The target is a sulfurtransferase TusA family protein from an uncultured Cohaesibacter sp.

Target sequence: MTELDLSDLKCPMPTLLTQKALERLMPGDRLHVTTTDPMARIDLPHFCSQKQHTLVEMHQLDDTRMIFIIQKGEADPSREA

Starting antibody Fv, numbered sequentially along each chain: VH: QVQLVQSGAEVKKPGSSVKVSCKASGGIFDNYKISWVRQAPGQGLEWMGWIIPMFDMANYAQKFQGRVIITADESSNTAYMELNSLKSEDTAVYYCAKDPRYGIIRTPSDKDDDSFIWGQGTMVTVSS VL: DIVLTQTPLSLPVSLGDQASISCRSSQSPLKSRGPYHYHWYLQKPGQSPKLLIYKVSNRDSGVPDRFSGSGSGTDFTLKISRVEAEDLGVYFCSQSRKFSGTTFGAGTKLELK

Structure prediction before any mutation:
């Protein structure tokens, strides 16, 4: 599994950096993202929906940290047009 | 093994600028975070800033904000540090360092280790 | 901002002595923000700093057993059980976090009496 710890970063950085990291992965690969920003609970699921990535799991690790498991979706050139 | 090779020594006049290069080999440059650290003669280490090329993201120490520009060229695996409005107090050895050793995005086989791998240093002398 | 205070700043020794260098952090790690990582580097004359100990107590590859690191909370120590000539130079502690800056101690010069 591939891990990216975005603790201490605030909106919009967790979403922007998750997008950049997923660009390095192949469709079907999973990225484990750690965040501390409360907005990530809203922003990352929305991002996954917009970009058609699969939010496999989202859970609170402790009082401040959340973990998101995101599976990279397929890129579809016809959809981008 | 990651290696960082820096450009050669420079002699500069006050008020000018210097741009030091740091060419990386032995790894995946996109997954690097390159820090710049300087050391004045007989003094300690002073962190200046870092860049993460993958994220197009740089961060600067407050002391250098506005005078330093850190950039990266992924096609040549080279990071740059430009320091403007040079003063005699800027005479130092300038180091680049990869931070962390194993990269920003990690796999289970990578150690959890955010230590530095250092370049050889570049002497910049500012004299009138 | 975190300040790392090293003591002593100068440590005169004879070869074969034990040496101990202290590093104190101005702030405790924040439990909910992940660990701060503390490292020790040696800079020999005319050279770049080199990693000795990472994450408080882990020796880097090729570092002799006479080097050991320990500590917790805000207090960290580097010990050299028997100083050799190749150990002379300046020792720096450092502390880092992923998306913040890096802090270095002022250095401890290990030198012959």
């Amino acid at each position: 599994m591939t891990e990216l710890d975005l603790s201490d970063l605030k909106c919009p950085m967790p979403t922007l950096l998750t997008q950049k990291a997923l660009e390095r992965l192949m469709p079907g690969d999973r990225l484990h993202v750690t965040t501390t920003d409360p907005m990530a609970r809203i922003d990352l699921p929305h991002f996954c929906s917009q970009k058609q990535h699969t939010l496999v799991e989202m859970h609170q690790l402790d009082d401040t940290r959340m973990i998101f498991i995101i599976q990279k979706g397929e890129a579809d050139p016809s959809r981008e047009a | 093994q990651v290696q960082l090779v820096q450009s050669g020594a420079e002699v500069k006049k006050p008020g000018s600028s210097v741009k030091v290069s740091c060419k990386a080999s032995g790894g995946i440059f996109d997954n690097y975070k390159i820090s710049w650290v300087r050391q004045a003669p007989g003094q300690g280490l002073e962190w200046m800033g870092w860049i993460i090329p993958m994220f197009d993201m740089a961060n600067y120490a407050q002391k250098f904000q506005g005078r330093v520009i850190i950039t990266a060229d992924e096609s040549s695996n080279t990071a740059y540090m430009e320091l403007n409005s040079l003063k005699s107090e800027d005479t130092a050895v300038y180091y680049c360092a990869k931070d962390p050793r194993y990269g920003i995005i990690r796999t289970p086989s990578d150690k959890d280790d955010d230590s530095f791998i250092w370049g050889q240093g570049t002497m910049v002398t500012v004299s009138s | 901002d975190i300040v790392l205070t090293q003591t002593p700043l100068s440590l005169p020794v004879s070869l074969g002595d034990q040496a101990s260098i202290s590093c104190r952090s101005s702030q405790s790690p924040l439990k909910s923000r992940g660990p701060y990582h503390y490292h020790w580097y040696l800079q020999k004359p005319g050279q770049s700093p080199k990693l000795l100990i990472y994450k408080v107590s882990n020796r880097d590859s090729g570092v002799p057993d006479r080097f050991s690191g320990s500590g917790s909370g805000t207090d960290f120590t580097l010990k050299i059980s028997r100083v050799e000539a190749e150990d002379l130079g300046v020792y720096f502690c450092s502390q880092s976090r992923k998306f913040s800056g890096t802090t270095f101690g002022a250095g401890t010069k290990l030198e012959l009496k």

Every structure and binding outcome here comes from a model, not from a measurement.

Problem: Would heavy-chain F55W/I105N hurt how this antibody sticks to the target?

Solution: Yes, it's predicted to hurt badly. In the starting design, our first parent, heavy-chain Phe55 in CDR-H2 rests against target Leu17 and Lys20, while heavy-chain Ile105 in CDR-H3 touches target Thr2 and Ala21. The mutant has no reliable modelled pose. Tryptophan may be too bulky or asparagine too polar, but their effects can't be separated. Neither is kept.

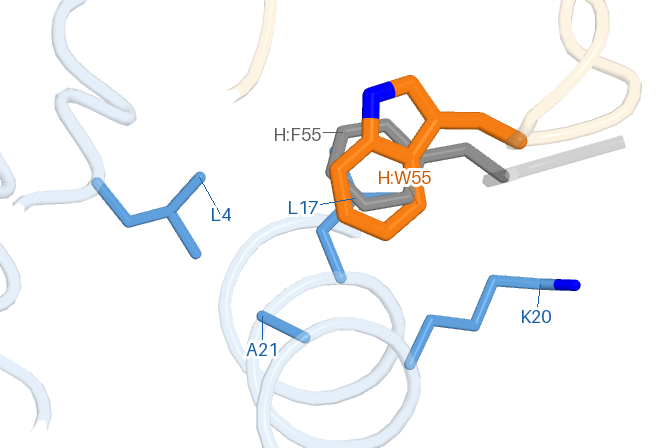
Heavy-chain F55W, with the old side chain in gray, the new one in orange, and target Leu4, Leu17, Lys20 and Ala21 in blue. Dashes in these pictures mark polar contacts in a single prediction; the text goes by what most predictions agree on, which may be fewer bonds.

Problem: Does heavy-chain F55L/I105A improve binding to the target?

Solution: No, predicted binding is far worse, and the parent stays. Heavy-chain Leu55 touches target Leu4 and Leu17 but no longer Lys20. Heavy-chain Ala105 gives up the packing against target Thr2 and Ala21 and, as the pose shifts, takes over heavy-chain Arg106's backbone hydrogen bond with target Glu3. New salt bridges elsewhere don't compensate. The smaller side chains may leave the interface poorly filled.

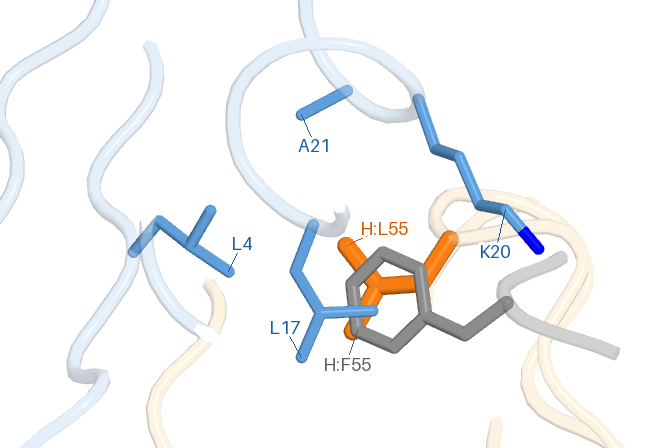
Heavy-chain F55L beside target Leu4, Leu17, Lys20 and Ala21.

Problem: How would you describe the impact of heavy-chain I104L/light-chain R33G on binding?

Solution: Negative, the prediction says, so both are dropped. Heavy-chain residue 104 only grazes target Glu3 and Leu4, before and after. In CDR-L1, light-chain Arg33 forms a salt bridge with target Asp8, which glycine hardly reaches. Glycine also makes loops more flexible, a possible cost here, though this pair doesn't isolate the cause.

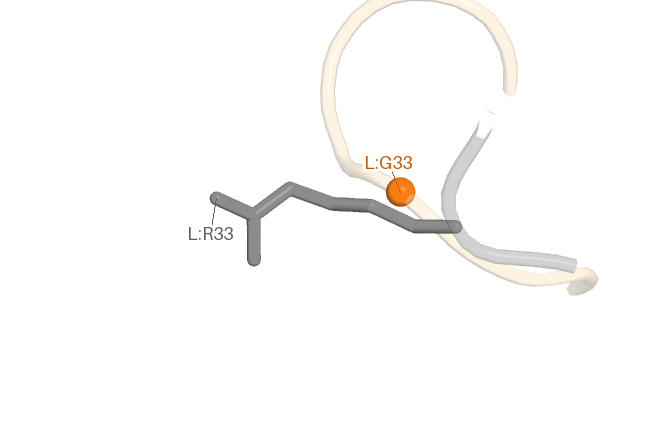
Light-chain R33G, with the parent superimposed on the mutant's pose.

Problem: True or false: with heavy-chain M54I/light-chain F99K, the antibody no longer binds as well as the parent.

Solution: True, it's expected to bind far less well, and the parent stands. Heavy-chain Met54 normally lies against target Arg24, and light-chain Phe99 in CDR-L3 against target Leu6 and Leu9. The mutant can't be placed on the target with any certainty. A charged lysine is plausibly a poor partner for two leucines, although the branched isoleucine may contribute too.

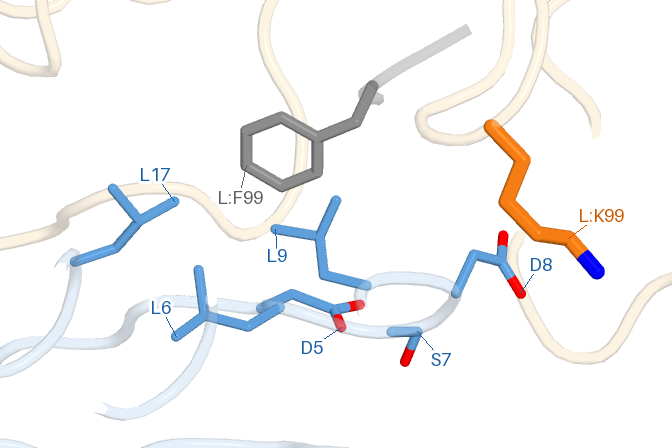
Light-chain F99K, laid onto the parent's pose, near target Asp5 through Leu9 and Leu17.

Problem: Does heavy-chain I28D help or hurt?

Solution: Neither, in the model, so it isn't kept. Heavy-chain Ile28 in CDR-H1 just brushes target Arg24, whereas aspartate forms a salt bridge with it. The attraction may only repay the cost of pulling both charges away from water.

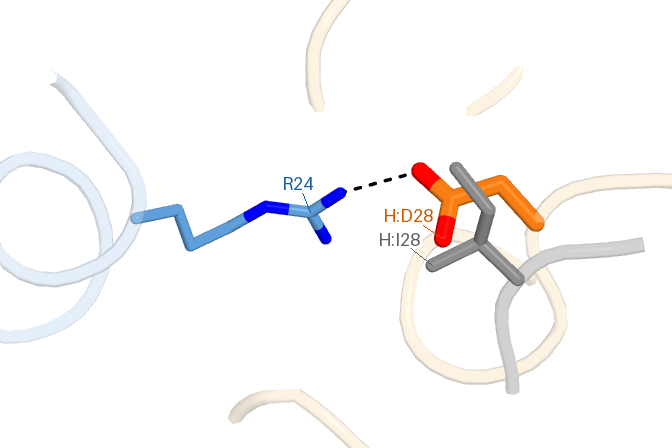
Heavy-chain I28D next to target Arg24.

Problem: Would heavy-chain D30T/light-chain R33S weaken the antibody's hold on the target?

Solution: No, it's actually predicted to help, and this mutant becomes the parent. Heavy-chain residue 30 stays at the fringe of target Arg24, and light-chain Ser33 loses arginine's salt bridge with target Asp8.

The pose also shifts. The backbones of heavy-chain Pro53 and Met54 now hydrogen-bond to target Arg24, and Met54 reaches target Ala21. Meanwhile, heavy-chain Ile105 leaves target Thr2 and Ala21, and light-chain Arg97 loses its own bridge to target Asp8. The gain may come from seating CDR-H2 better on the target helix, but neither mutation can claim it alone.

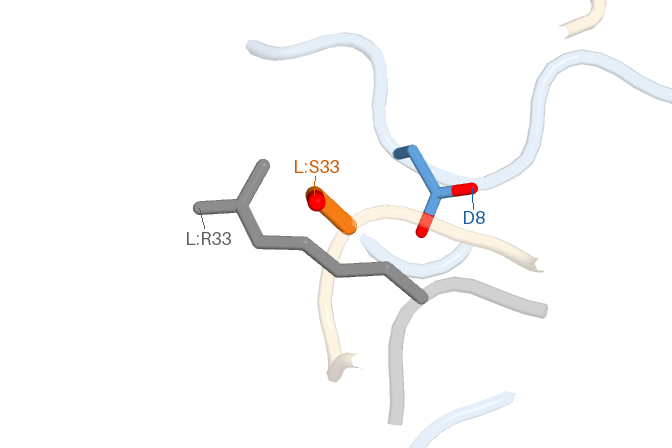
Light-chain R33S near target Asp8, with the earlier antibody superimposed on the new pose.

Problem: Does heavy-chain M54F improve binding?

Solution: Yes, predicted binding improves, and the mutation joins the parent. Heavy-chain Phe54 keeps methionine's contacts with target Ala21 and Arg24, including the backbone hydrogen bond, and adds target Leu4. Heavy-chain Thr107 slips away from target Thr2. A broad, rigid ring probably fills the space between the target's helix and strand better than a flexible chain does.

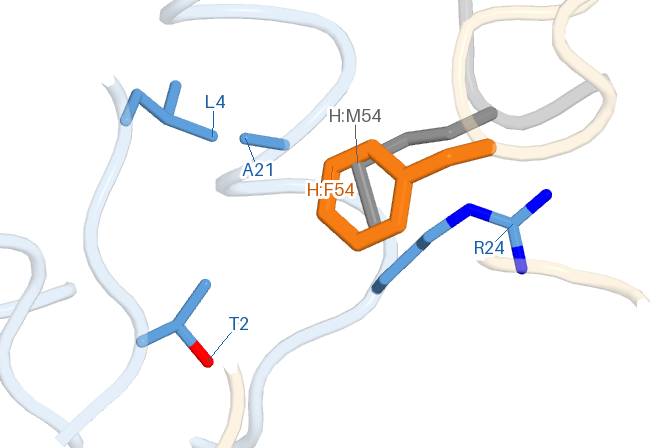
Heavy-chain M54F among target Thr2, Leu4, Ala21 and Arg24.

Problem: What is the impact of heavy-chain F54V/light-chain S33T on binding?

Solution: Negative, according to the model, so the parent stays. Heavy-chain Val54 holds on to target Arg24 but loses Leu4 and Ala21. Light-chain residue 33 scarcely meets target Asp8 either way, although the neighboring light-chain Gly34 gains a backbone hydrogen bond to it. Valine's short reach is the likelier cause.

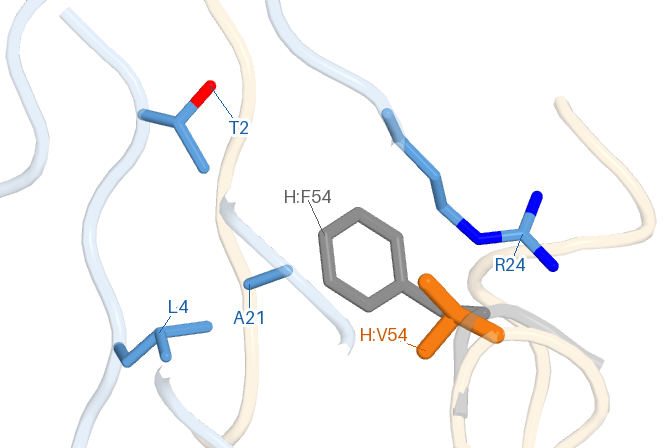
Heavy-chain F54V with target Thr2, Leu4, Ala21 and Arg24.

Problem: True or false: heavy-chain I105V/light-chain F99Y binds less well than the parent.

Solution: False; it's predicted to bind about as well, and the parent is retained. Heavy-chain residue 105 sits against target Leu4 as either isoleucine or valine. Light-chain Tyr99 keeps target Leu6 and Leu9, loses Leu17, and adds a hydrogen bond to the backbone of target Asp5. That trade of packing for a polar contact may roughly cancel out.

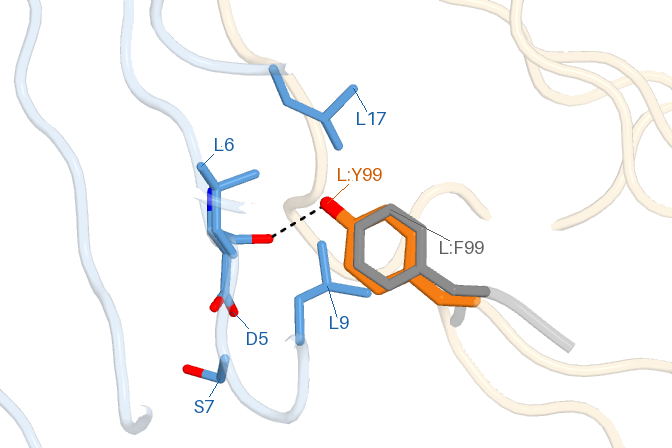
Light-chain F99Y alongside target Asp5, Leu6, Ser7, Leu9 and Leu17.

Problem: Does heavy-chain F54L/P108I help or hurt?

Solution: It hurts predicted binding a great deal and is discarded. Heavy-chain Leu54 still touches target Arg24, but loses the hydrogen bond to it and the packing with target Leu4 and Ala21. Heavy-chain Pro108 leans on target Met1, a contact that nearly vanishes with isoleucine. Leucine may be a poor substitute for a flat ring, and removing proline could also loosen CDR-H3.

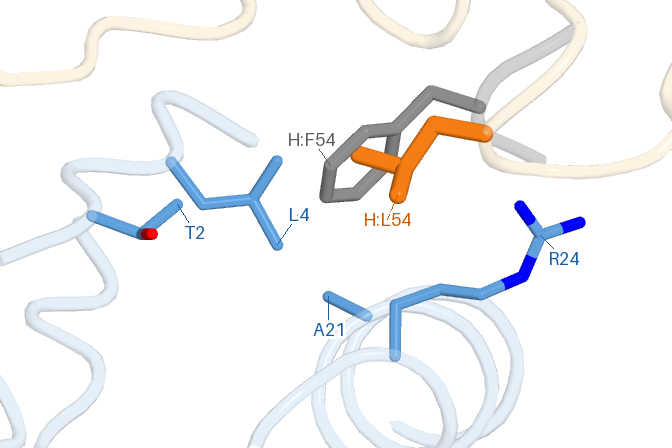
Heavy-chain F54L beside target Thr2, Leu4, Ala21 and Arg24.

Problem: Would heavy-chain T107Y/light-chain K98R hurt binding?

Solution: Yes, it's predicted to hurt, and neither mutation is kept. Heavy-chain Tyr107 settles against target Thr2, which threonine only skims. Light-chain Arg98 preserves lysine's salt bridge with target Asp5, adding packing and a hydrogen bond to that residue's backbone. Heavy-chain Arg106 even gains a salt bridge with target Glu3. These apparent gains don't explain the result.

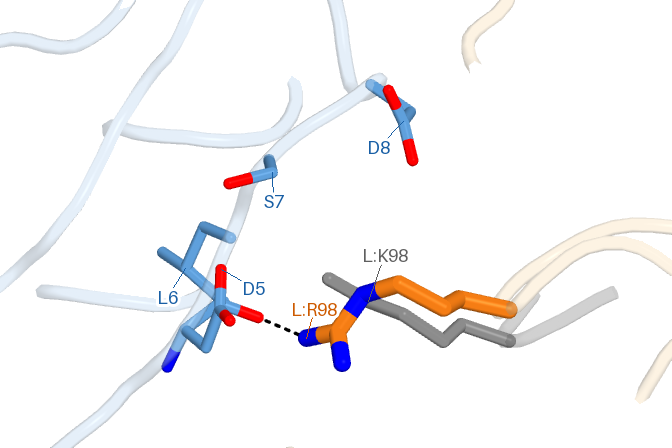
Light-chain K98R near target Asp5, Leu6, Ser7 and Asp8.

Problem: Does heavy-chain G103H/P108T improve binding to the target?

Solution: No, it's computed to be roughly neutral, leaving the parent in place. Heavy-chain Gly103 makes only glancing contact with target Leu4 and Asp5, and histidine with Asp5 alone. Heavy-chain Thr108 replaces proline's packing against target Met1 with hydrogen bonds to the Met1 backbone, perhaps an even exchange.

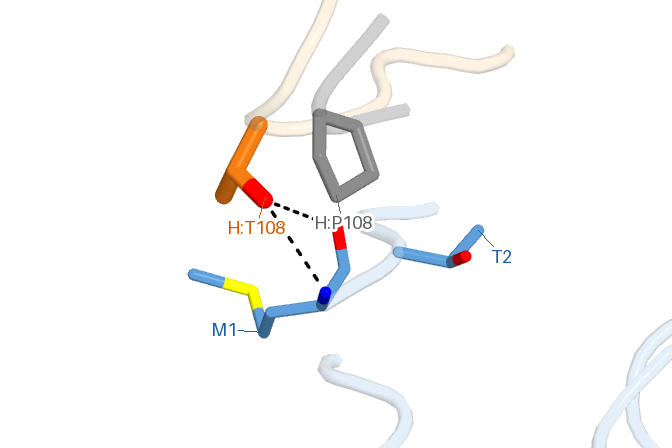
Heavy-chain P108T next to target Met1 and Thr2.

Problem: How would you describe the effect of heavy-chain T30Y/light-chain P35K?

Solution: Strongly negative for predicted binding, so both are dropped. Heavy-chain residue 30 remains marginal to target Arg24. Light-chain Pro35 just grazes target Asp8, and lysine finds no lasting partner. Such slight contacts don't account for so large a loss. One possibility is that proline holds CDR-L1 in a useful shape.

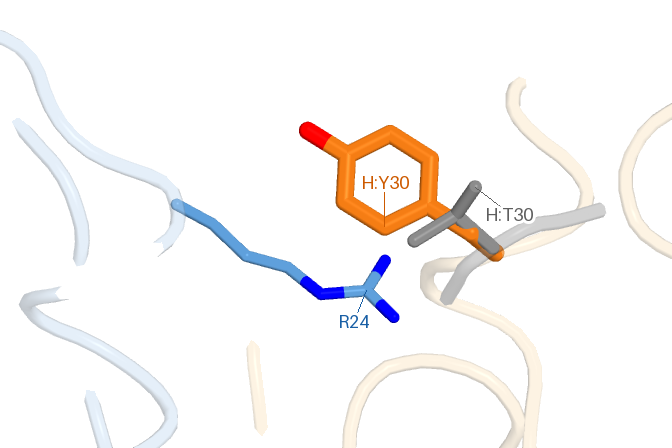
Heavy-chain T30Y beside target Arg24.

Problem: True or false: with heavy-chain I104L, the antibody no longer matches the parent's binding.

Solution: False; expected binding is about the same, and the parent carries on. Heavy-chain residue 104 makes a backbone-to-backbone hydrogen bond with target Asp5, which either amino acid can supply. This hints that glycine was the trouble in the earlier heavy-chain I104L/light-chain R33G mutant, although the parent has changed since then.

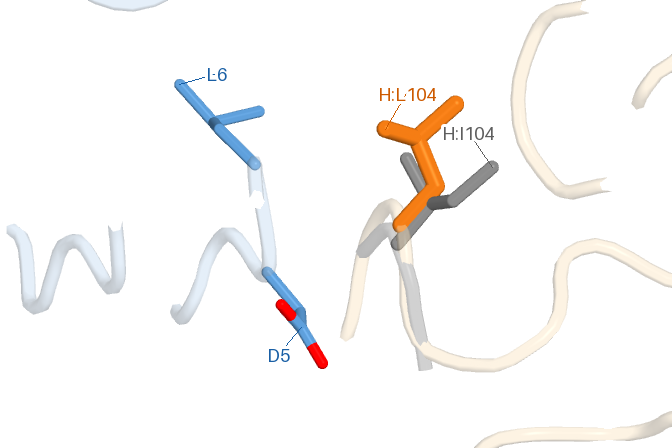
Heavy-chain I104L with target Asp5 and Leu6.

Problem: Does heavy-chain F55D help or hurt?

Solution: It hurts severely in the prediction, so phenylalanine stays. Heavy-chain Phe55 nestles among target Leu4, Leu17 and Lys20, and its backbone hydrogen-bonds to Lys20. Aspartate retains only Leu17. The pose moves, and target Arg24 loses both its hydrogen bond with heavy-chain Phe54 and its salt bridge with heavy-chain Glu74. A small, charged side chain appears ill suited to this greasy patch, even with a lysine nearby.

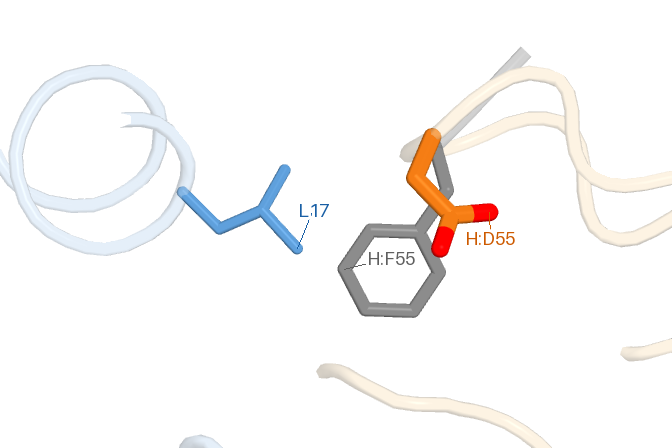
Heavy-chain F55D near target Leu17, with the parent superimposed on the mutant's pose.

Problem: Would heavy-chain F54Y/light-chain F99W hurt how the antibody sticks?

Solution: No, the model says it should help, and this mutant becomes the parent. Heavy-chain Tyr54 keeps target Ala21 and Arg24, including the backbone hydrogen bond, while letting go of Leu4. Light-chain Trp99 retains target Leu6, Leu9 and Leu17 and adds a hydrogen bond to the backbone of target Ser7. Tryptophan's wide ring and NH donor plausibly suit that site, but the credit belongs to the pair.

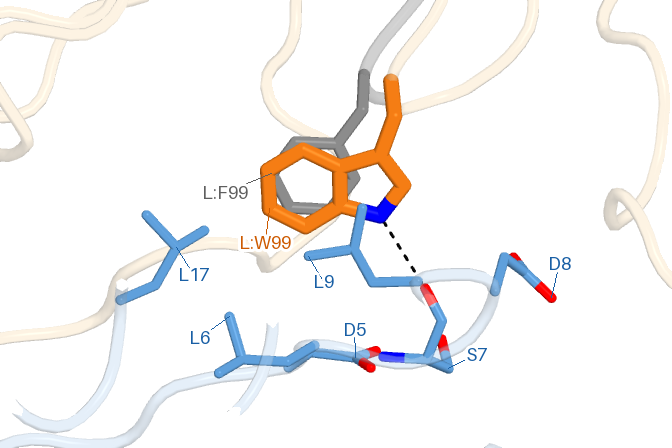
Light-chain F99W among target Asp5 through Leu9 and Leu17.

Problem: Does heavy-chain F55K/I104E improve binding?

Solution: No, it makes predicted binding far worse and is set aside. In the parent, heavy-chain Phe55 covers target Leu4, Leu17 and Lys20, and heavy-chain Ile104 pairs with the backbone of target Asp5. No trustworthy pose emerges for the mutant. Lysine would bring charge to a hydrophobic patch beside target Lys20, and glutamate could be repelled by target Asp5. Either might be responsible.

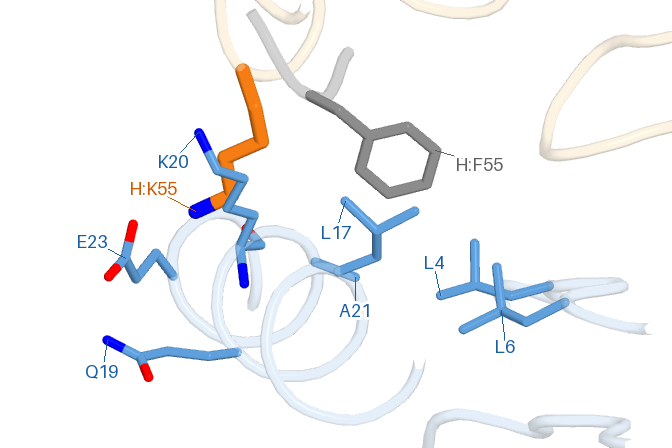
Heavy-chain F55K, laid onto the parent's pose, with target residues including Leu4, Leu17, Lys20 and Ala21.

Problem: What impact does heavy-chain R106V/light-chain K98I have on binding?

Solution: A negative one, by prediction, so the parent remains. Heavy-chain Val106 preserves arginine's backbone pairing with target Glu3. Light-chain Ile98, however, loses lysine's salt bridge with target Asp5 and its hydrogen bond to target Ser7. Those polar contacts are the likelier cost, though heavy-chain Pro53 and Ile105 also lose their holds on target Arg24 and Leu4, respectively.

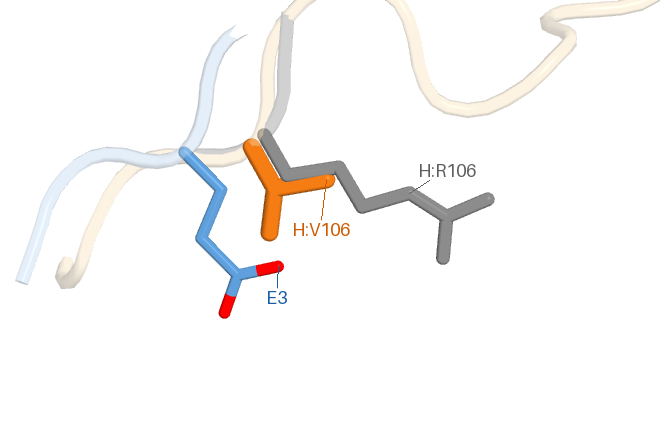
Heavy-chain R106V next to target Glu3.

The best design overall carries heavy-chain D30T/M54Y and light-chain R33S/F99W. It is predicted to bind far better than the starting antibody, with a confidently modelled interface.

Final sequence: VH: QVQLVQSGAEVKKPGSSVKVSCKASGGIFTNYKISWVRQAPGQGLEWMGWIIPYFDMANYAQKFQGRVIITADESSNTAYMELNSLKSEDTAVYYCAKDPRYGIIRTPSDKDDDSFIWGQGTMVTVSS VL: DIVLTQTPLSLPVSLGDQASISCRSSQSPLKSSGPYHYHWYLQKPGQSPKLLIYKVSNRDSGVPDRFSGSGSGTDFTLKISRVEAEDLGVYFCSQSRKWSGTTFGAGTKLELK

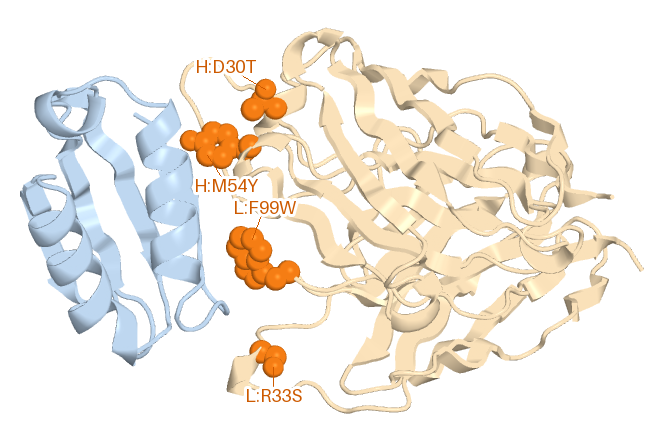
The whole final complex, with the target in pale blue, the antibody in pale orange, and side chains that differ from the start as orange spheres.

So what does this target want? The predictions favor aromatic side chains against its helix and neighboring leucines. Heavy-chain position 54 does best with phenylalanine or tyrosine against target Ala21 and Arg24, and heavy-chain position 55 with phenylalanine against target Leu4, Leu17 and Lys20. Light-chain position 99 favors a ring over target Leu6, Leu9 and Leu17, with tryptophan in the best design. Heavy-chain Met57, Ile105 and Pro108 add nonpolar contacts with target Leu17, Leu4 and Met1, respectively.

Polar contacts surround that core. Heavy-chain residues 104 and 106 pair with target Asp5 and Glu3 through their backbones, so loop shape may matter more there than side-chain identity. Target Arg24 is held by the CDR-H2 backbone and by heavy-chain Glu74 in the framework. The predictions also favor keeping light-chain Lys98 for target Asp5 and Ser7, along with the small polar pair of heavy-chain Thr30 and light-chain Ser33.

They argue against charge at heavy-chain 55 and, on evidence from paired mutations only, against valine, leucine or isoleucine at heavy-chain 54, lysine at light-chain 99 or 35, and glycine at light-chain 33. Extra salt bridges around the edge are no guarantee of better predicted binding.